Student: The target is a helix-turn-helix domain containing protein from an uncultured Caudovirales phage.

Target sequence: MLIKVRGVTYPSVKAAAEALEVKTDAIYSALNRGNMDTVGMGKSQPRPVDLDGVVFPSIRSASLALGFGRTYLSKVLSRESAHGLKKVREAVEVYKEKNKCTT

Starting nanobody, numbered sequentially along the chain: QVQLVESGGGLVQPRGSLRLSCAASGFTSSIYAMSWYRQAPGKEREMVSTIWSRRGTINYSDSVKGRFTISRDNAKNTVYLHMNSLKPEDTAVYYCNAVTNYAWPWGQGTQVTVSS

Tutor: All structures and binding outcomes here are predictions from modelled interfaces, not measurements.

Student: The first trial is F27W, in the nanobody's CDR1. What does it do?

Tutor: Phe27 has no steady contact with the target, and predicted affinity stays about the same with the change. Tryptophan makes no lasting contact either, so the larger ring seems to go unused. The starting design remains our reference, the best so far.

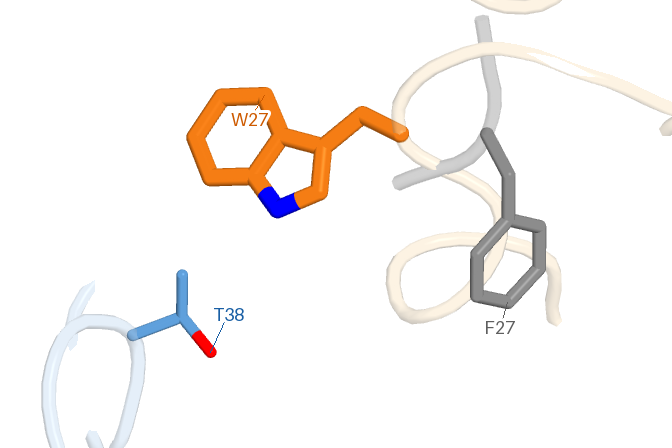
F27W near the target's Thr38, with the old binder laid onto the new pose; close-ups show old side chains in gray, new ones in orange and target residues in blue. Dashes in these pictures mark polar contacts in a single prediction; only those that persist from model to model count as bonds in the text.

Student: What about R55F with N59D, in CDR2?

Tutor: Arg55 forms a salt bridge with the target's Glu80 and hydrogen bonds to Glu80 and the Arg79 backbone, while the binder's Asn59 grazes Ala82. Predicted binding hardly moves. Phe55 keeps only the bond from its backbone to Glu80, but packs against that residue, and Asp59 packs against Ala82. Packing may offset the lost polar contacts. Neither change is kept.

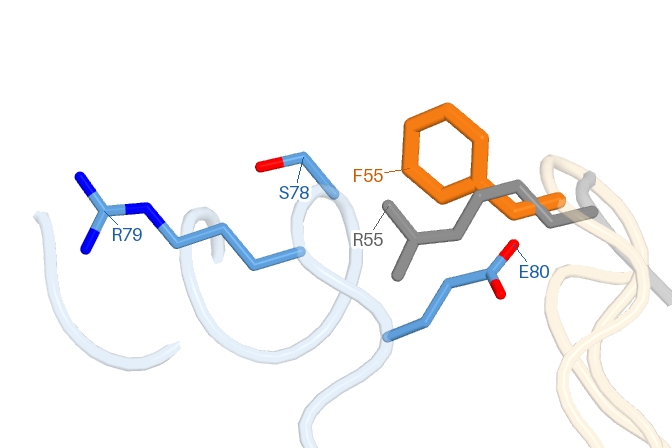
R55F beside the target's Ser78, Arg79 and Glu80.

Student: And N97Q, in CDR3?

Tutor: Asn97 hydrogen bonds to the target's Arg89. The change leaves predicted affinity essentially level. Glutamine offers the same amide on a longer arm and makes the same bond, so either length seems to serve. The reference stands.

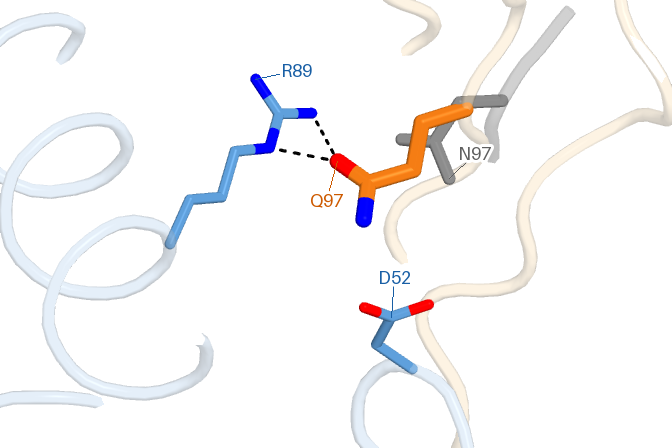
N97Q with the target's Asp52 and Arg89.

Student: How does S29G fare?

Tutor: Ser29, in CDR1, makes no persistent target contact. Predicted binding is much the same with glycine, which makes none either. The serine hydroxyl apparently contributes little, and the change is not adopted.

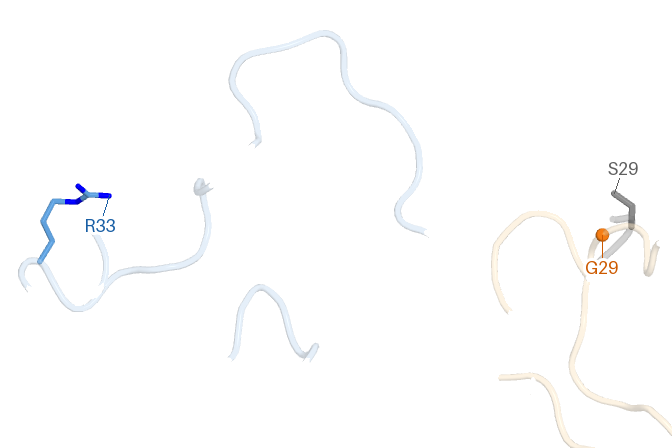
S29G and the target's Arg33.

Student: Suppose Y32L in CDR1 comes with V99I in CDR3.

Tutor: Tyr32 rests on the target's Leu77, and Val99 on its Leu85. Together the changes are predicted to boost binding, and both enter the reference. Leu32 and Ile99 keep those partners. Elsewhere, the binder's Arg55 and Asn59 gain packing, while Tyr37 and Trp52 lose some. These aliphatic side chains may fit the two target leucines more snugly, but neither change can be credited alone.

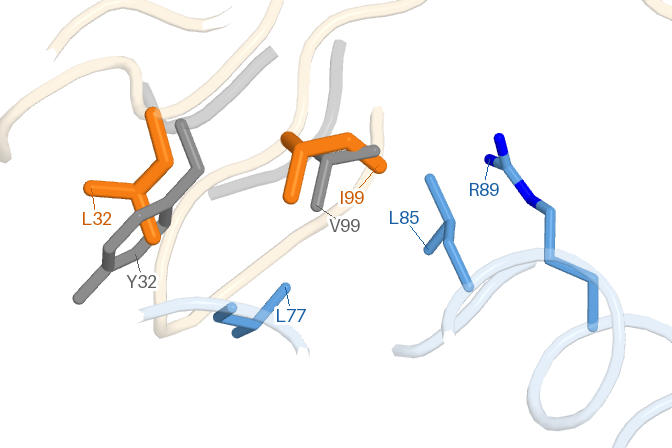
V99I and Y32L with the target's Leu77, Leu85 and Arg89.

Student: What happens with L32R?

Tutor: Leu32 packs against the target's Leu77. With arginine, predicted affinity is lower. Arg32 hydrogen bonds to the Leu77 backbone instead of packing, and as other contacts shift, the binder's Thr57 loses a hydrogen bond to Glu80. A polar bond seems a poor exchange for nonpolar contact here, so leucine stays.

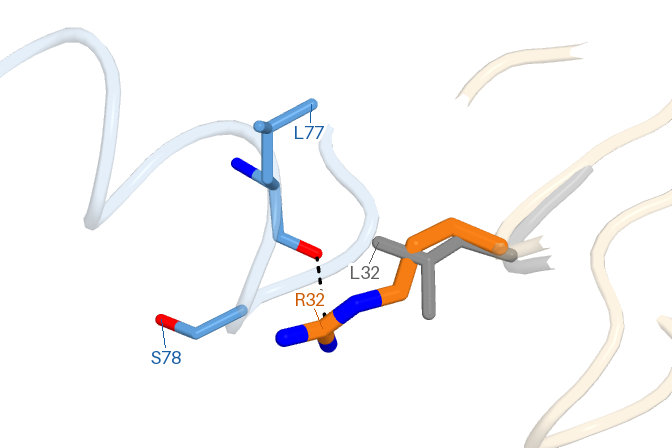
L32R near the target's Leu77 and Ser78, with the old binder laid onto the new pose.

Student: Take I99V and Y102K, both in CDR3.

Tutor: Ile99 packs on the target's Leu85. Tyr102 lies against Arg47 and makes a backbone-to-backbone hydrogen bond with Asp50. The pair is predicted to diminish binding and is dropped. Val99 only brushes Leu85, and Lys102 keeps the backbone bond but puts a positive charge close to Arg47. Looser packing, repulsion or both could be responsible.

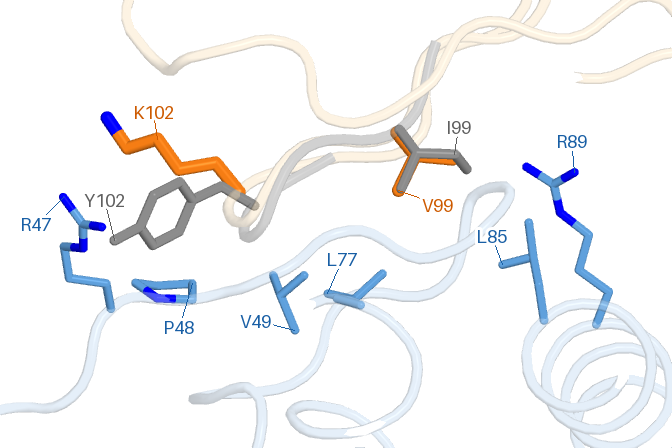
Y102K and I99V with the target's Arg47, Pro48, Val49, Leu77, Leu85 and Arg89.

Student: What does R54K do in CDR2?

Tutor: Arg54 hydrogen bonds through its backbone to the target's Glu80. Predicted affinity is about unchanged. Lysine keeps that bond and the positive charge, and adds packing against Glu80, so the two look interchangeable here. The reference retains arginine.

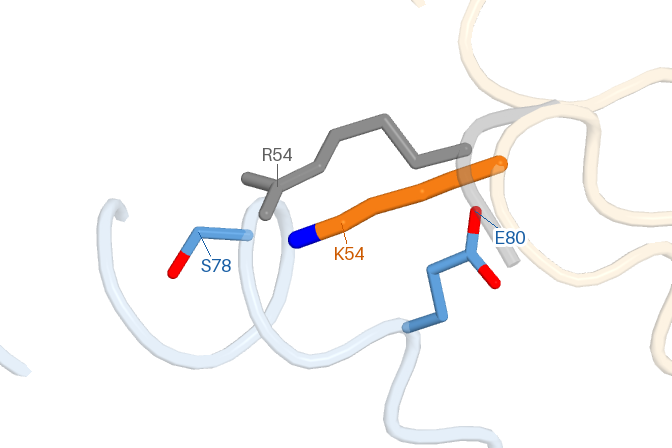
R54K beside the target's Ser78 and Glu80.

Student: And N101R, in CDR3?

Tutor: Asn101 only skims the target's Val49, Ile59 and Leu77. Predicted affinity is higher with arginine, which joins the reference. Arg101 packs against Ile59, probably because its long side chain reaches a nonpolar surface that asparagine is too short to cover. A charged residue can contribute through packing, too.

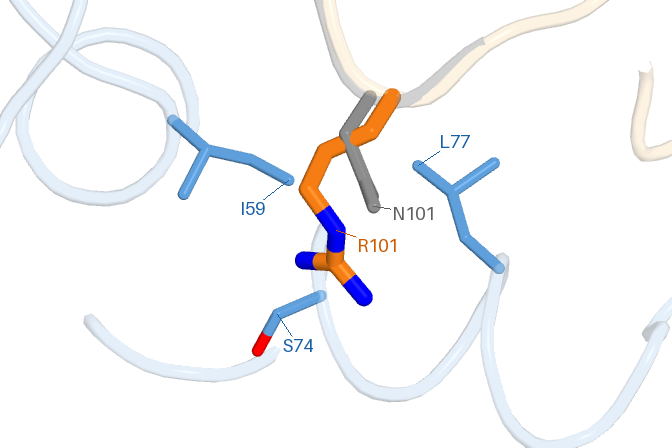
N101R with the target's Ile59, Ser74 and Leu77.

Student: How about N59T together with R101K?

Tutor: The binder's Asn59 rests against the target's Ala82, and Arg101 against the target's Ile59. This combination is predicted to diminish binding, so the reference holds. Both contacts become glancing, and the binder's Trp106 loses its packing on Arg89. Positive charge at 101 seems insufficient to preserve the Ile59 contact, though either change could account for the drop.

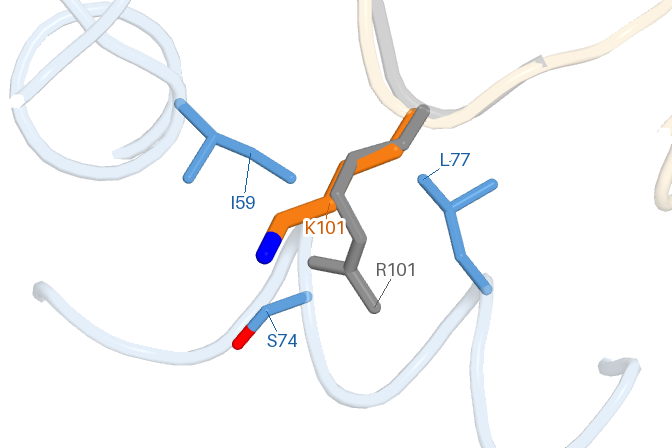
R101K with the target's Ile59, Ser74 and Leu77.

Student: What comes of S53V in CDR2 plus I99G?

Tutor: Ser53 lightly touches the target's Glu80, and Ile99 covers Leu85. Predicted affinity is far lower, and both changes are discarded. The variant cannot be placed reliably on the target, so there are no new contacts to interpret. Glycine removes a packing side chain and may loosen CDR3, but valine could also disturb CDR2.

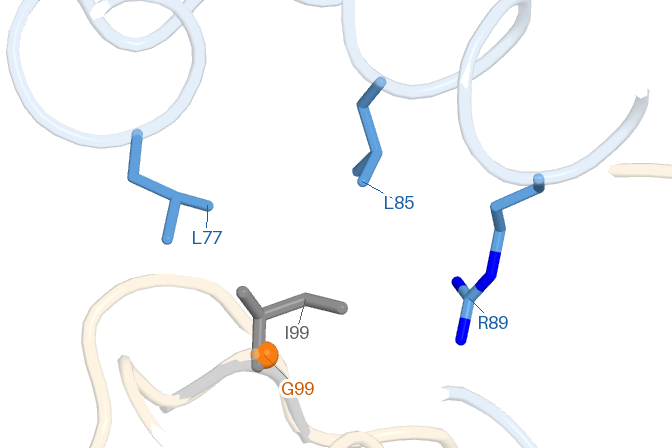
I99G with the target's Leu77, Leu85 and Arg89, the variant laid onto the earlier design's pose.

Student: What about W52F, in CDR2?

Tutor: Trp52 spreads across the target's Glu80, Ser81 and Leu85. Phenylalanine is predicted to diminish binding. It touches all three and Ala82 too, although the binder's Arg55 stops packing on Glu80. The contacts do not clearly explain the loss; perhaps the broader indole ring fills the space better. Tryptophan stays.

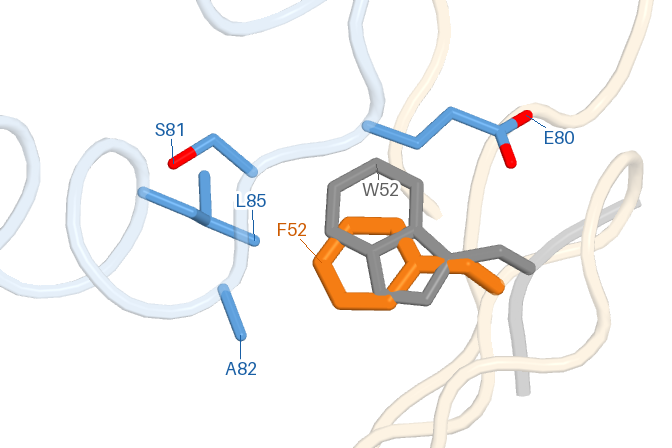
W52F with the target's Glu80, Ser81, Ala82 and Leu85.

Student: Position 29 again: what does S29D do?

Tutor: Ser29 still has no steady partner on the target. Aspartate is predicted to boost binding and is carried forward. It forms a salt bridge with the target's Arg47. Since glycine made no difference here, the gain likely comes from adding a complementary charge rather than removing serine.

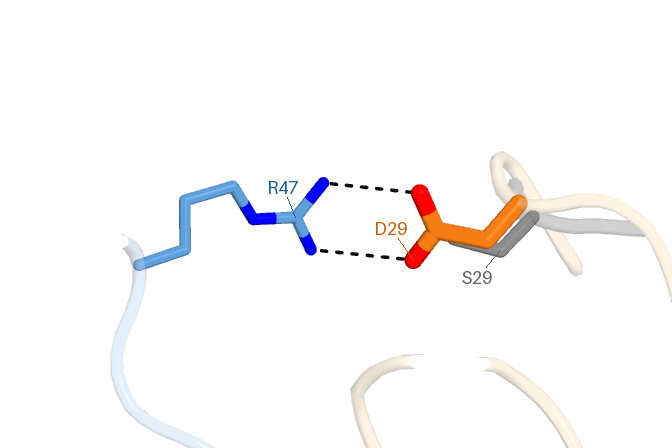
S29D and the target's Arg47.

Student: And G56E in CDR2 with Y102H?

Tutor: Gly56 sits at the fringe of the target's Glu80, while Tyr102 packs on Arg47 and bonds to the Asp50 backbone. Predicted affinity comes out lower, and neither is kept. His102 retains both contacts and adds Val49. Glu56 finds no steady partner, and the binder's Arg55 loses its packing on Glu80. An acid near Glu80 may be unfavorable, or histidine may replace tyrosine poorly.

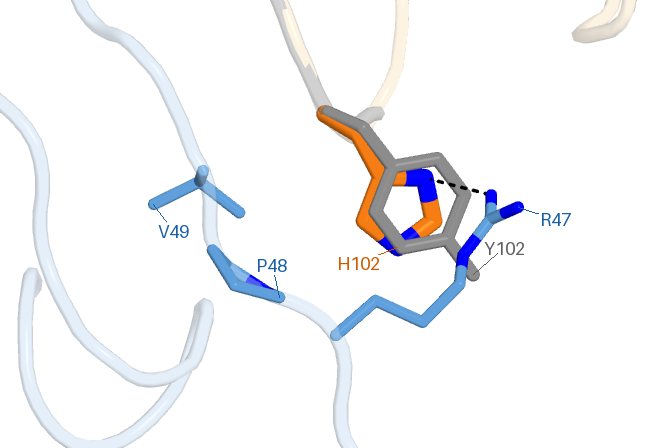
Y102H with the target's Arg47, Pro48 and Val49.

Student: What if W52H is combined with Y102D?

Tutor: Trp52 covers the target's Glu80, Ser81 and Leu85, and Tyr102 engages Arg47 and Asp50. These changes are predicted to diminish binding sharply, so the reference stands. No trustworthy binding arrangement emerges. Replacing two large aromatics with smaller, more polar residues plausibly weakens two parts of the interface at once, and a negative charge intoduced near Arg47 does not rescue it.

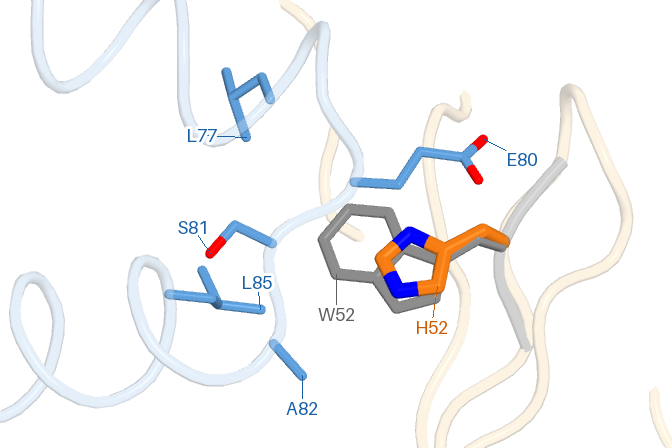
W52H with the target's Leu77, Glu80, Ser81, Ala82 and Leu85, the variant laid onto the earlier design's pose.

Student: How does R54K fare alongside A103Y in CDR3?

Tutor: In this reference, Arg54 hydrogen bonds to the target's Ser78 backbone and to Glu80, while Ala103 just brushes Asp50. Predicted affinity is higher, and both changes are adopted. Lys54 keeps both bonds and packs on Glu80; Tyr103 only grazes Arg47 and Asp50. R54K alone was neutral in an earlier reference, which hints at tyrosine or the combination, but the contacts do not settle it.

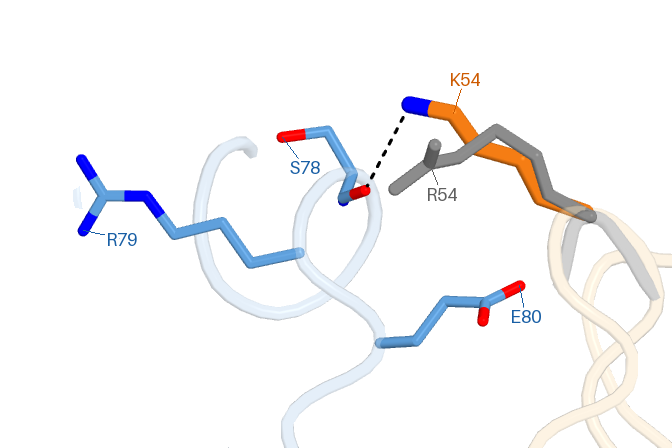
R54K with the target's Ser78, Arg79 and Glu80.

Student: What follows from K54H with T100Y in CDR3?

Tutor: Lys54 bonds to the target's Ser78 and Glu80 and packs on the latter, while Thr100 has marginal contact with Leu77. Predicted affinity is much lower, and the pair is dropped. His54 keeps only its backbone bond to Glu80, and Tyr100 has no stable contact. The binder's Tyr102 and Tyr103 gain packing, but Asp29 loses its salt bridge to Arg47. Those losses probably outweigh the gains, though the blame cannot be divided.

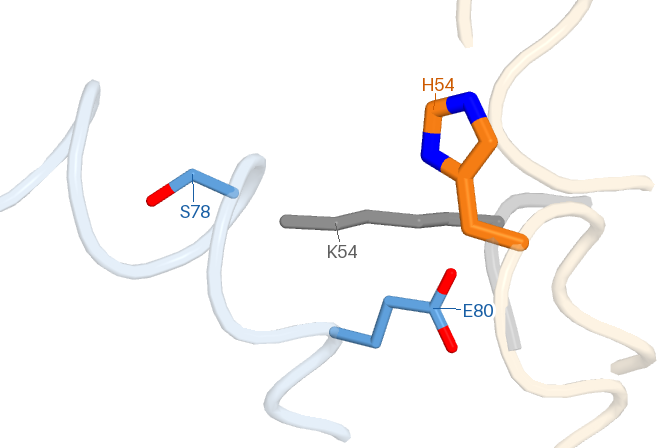
K54H beside the target's Ser78 and Glu80.

Student: And Y102L by itself?

Tutor: Tyr102 lies on the target's Arg47 and pairs with the Asp50 backbone. Leucine is predicted to diminish binding, so tyrosine remains. Both contacts survive, leaving the reason uncertain. Tyrosine's electron-rich ring may suit arginine's flat, positive group better than an aliphatic side chain does.

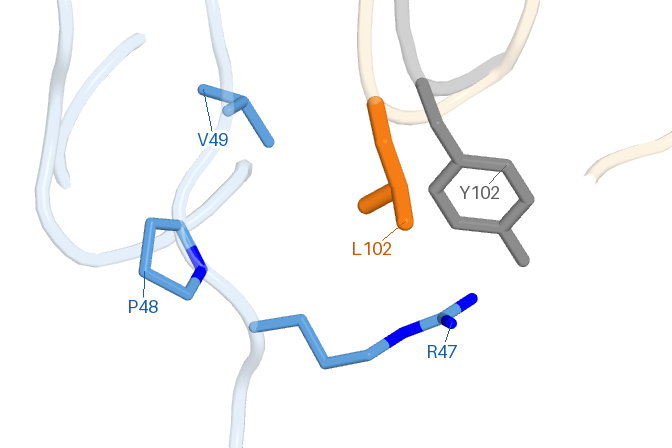
Y102L with the target's Arg47, Pro48 and Val49.

Student: What about L32H with I99E?

Tutor: Leu32 packs on the target's Leu77, and Ile99 on Leu85. Predicted affinity is lower with this pair, which is not kept. Both new residues retain those partners, and Glu99 adds packing and a salt bridge with Arg89. However, the binder's Trp104 loses its packing on Asp52 and Leu85. Polar groups beside the leucines may cost more than the salt bridge returns.

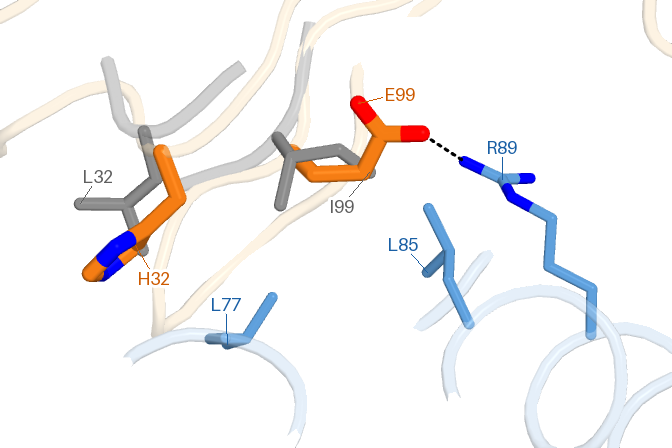
I99E and L32H with the target's Leu77, Leu85 and Arg89.

Student: Which design is best overall?

Tutor: The one carrying S29D, Y32L, R54K, V99I, N101R and A103Y. Its predicted affinity is far higher than the starting nanobody's, and its interface is modelled with confidence.

Final sequence: QVQLVESGGGLVQPRGSLRLSCAASGFTDSILAMSWYRQAPGKEREMVSTIWSKRGTINYSDSVKGRFTISRDNAKNTVYLHMNSLKPEDTAVYYCNAITRYYWPWGQGTQVTVSS

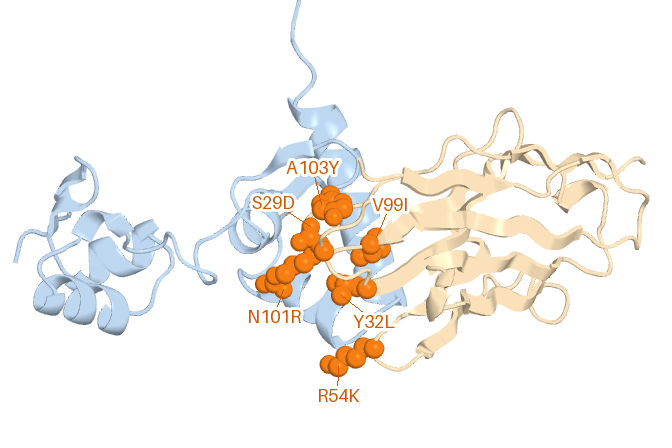
The whole final complex, with the target pale blue, the binder pale orange and side chains that differ from the start as orange spheres.

Student: So what does this target want from a binder?

Tutor: The predictions favor nonpolar packing supported by well-placed polar contacts. The binder's Leu32 and Ile99 cover the target's Leu77 and Leu85, and Arg101 reaches Ile59. Trp104 packs on the target's Leu51, Asp52, Leu73, Leu85, Val88 and Arg89 and bonds to the Asp50 backbone. Framework residues Tyr37 and Trp106 join Asn97 around Arg89. Trp104 and those framework residues were never varied, so their importance is inferred from contacts.

At the target's Arg47, the predictions favor aspartate at binder position 29 and tyrosine at 102, with Tyr103 nearby in a less certain role. Around the target's Glu80, they favor tryptophan at 52 and lysine or arginine at 54, while 55 appears more tolerant.

They disfavor smaller rings at 52 and replacements for Tyr102. Designs with polar residues at 32 or 99, or a shortened side chain at 99, also do worse, although several of those changes came in pairs. A new hydrogen bond or salt bridge looks most useful when it leaves the existing packing intact.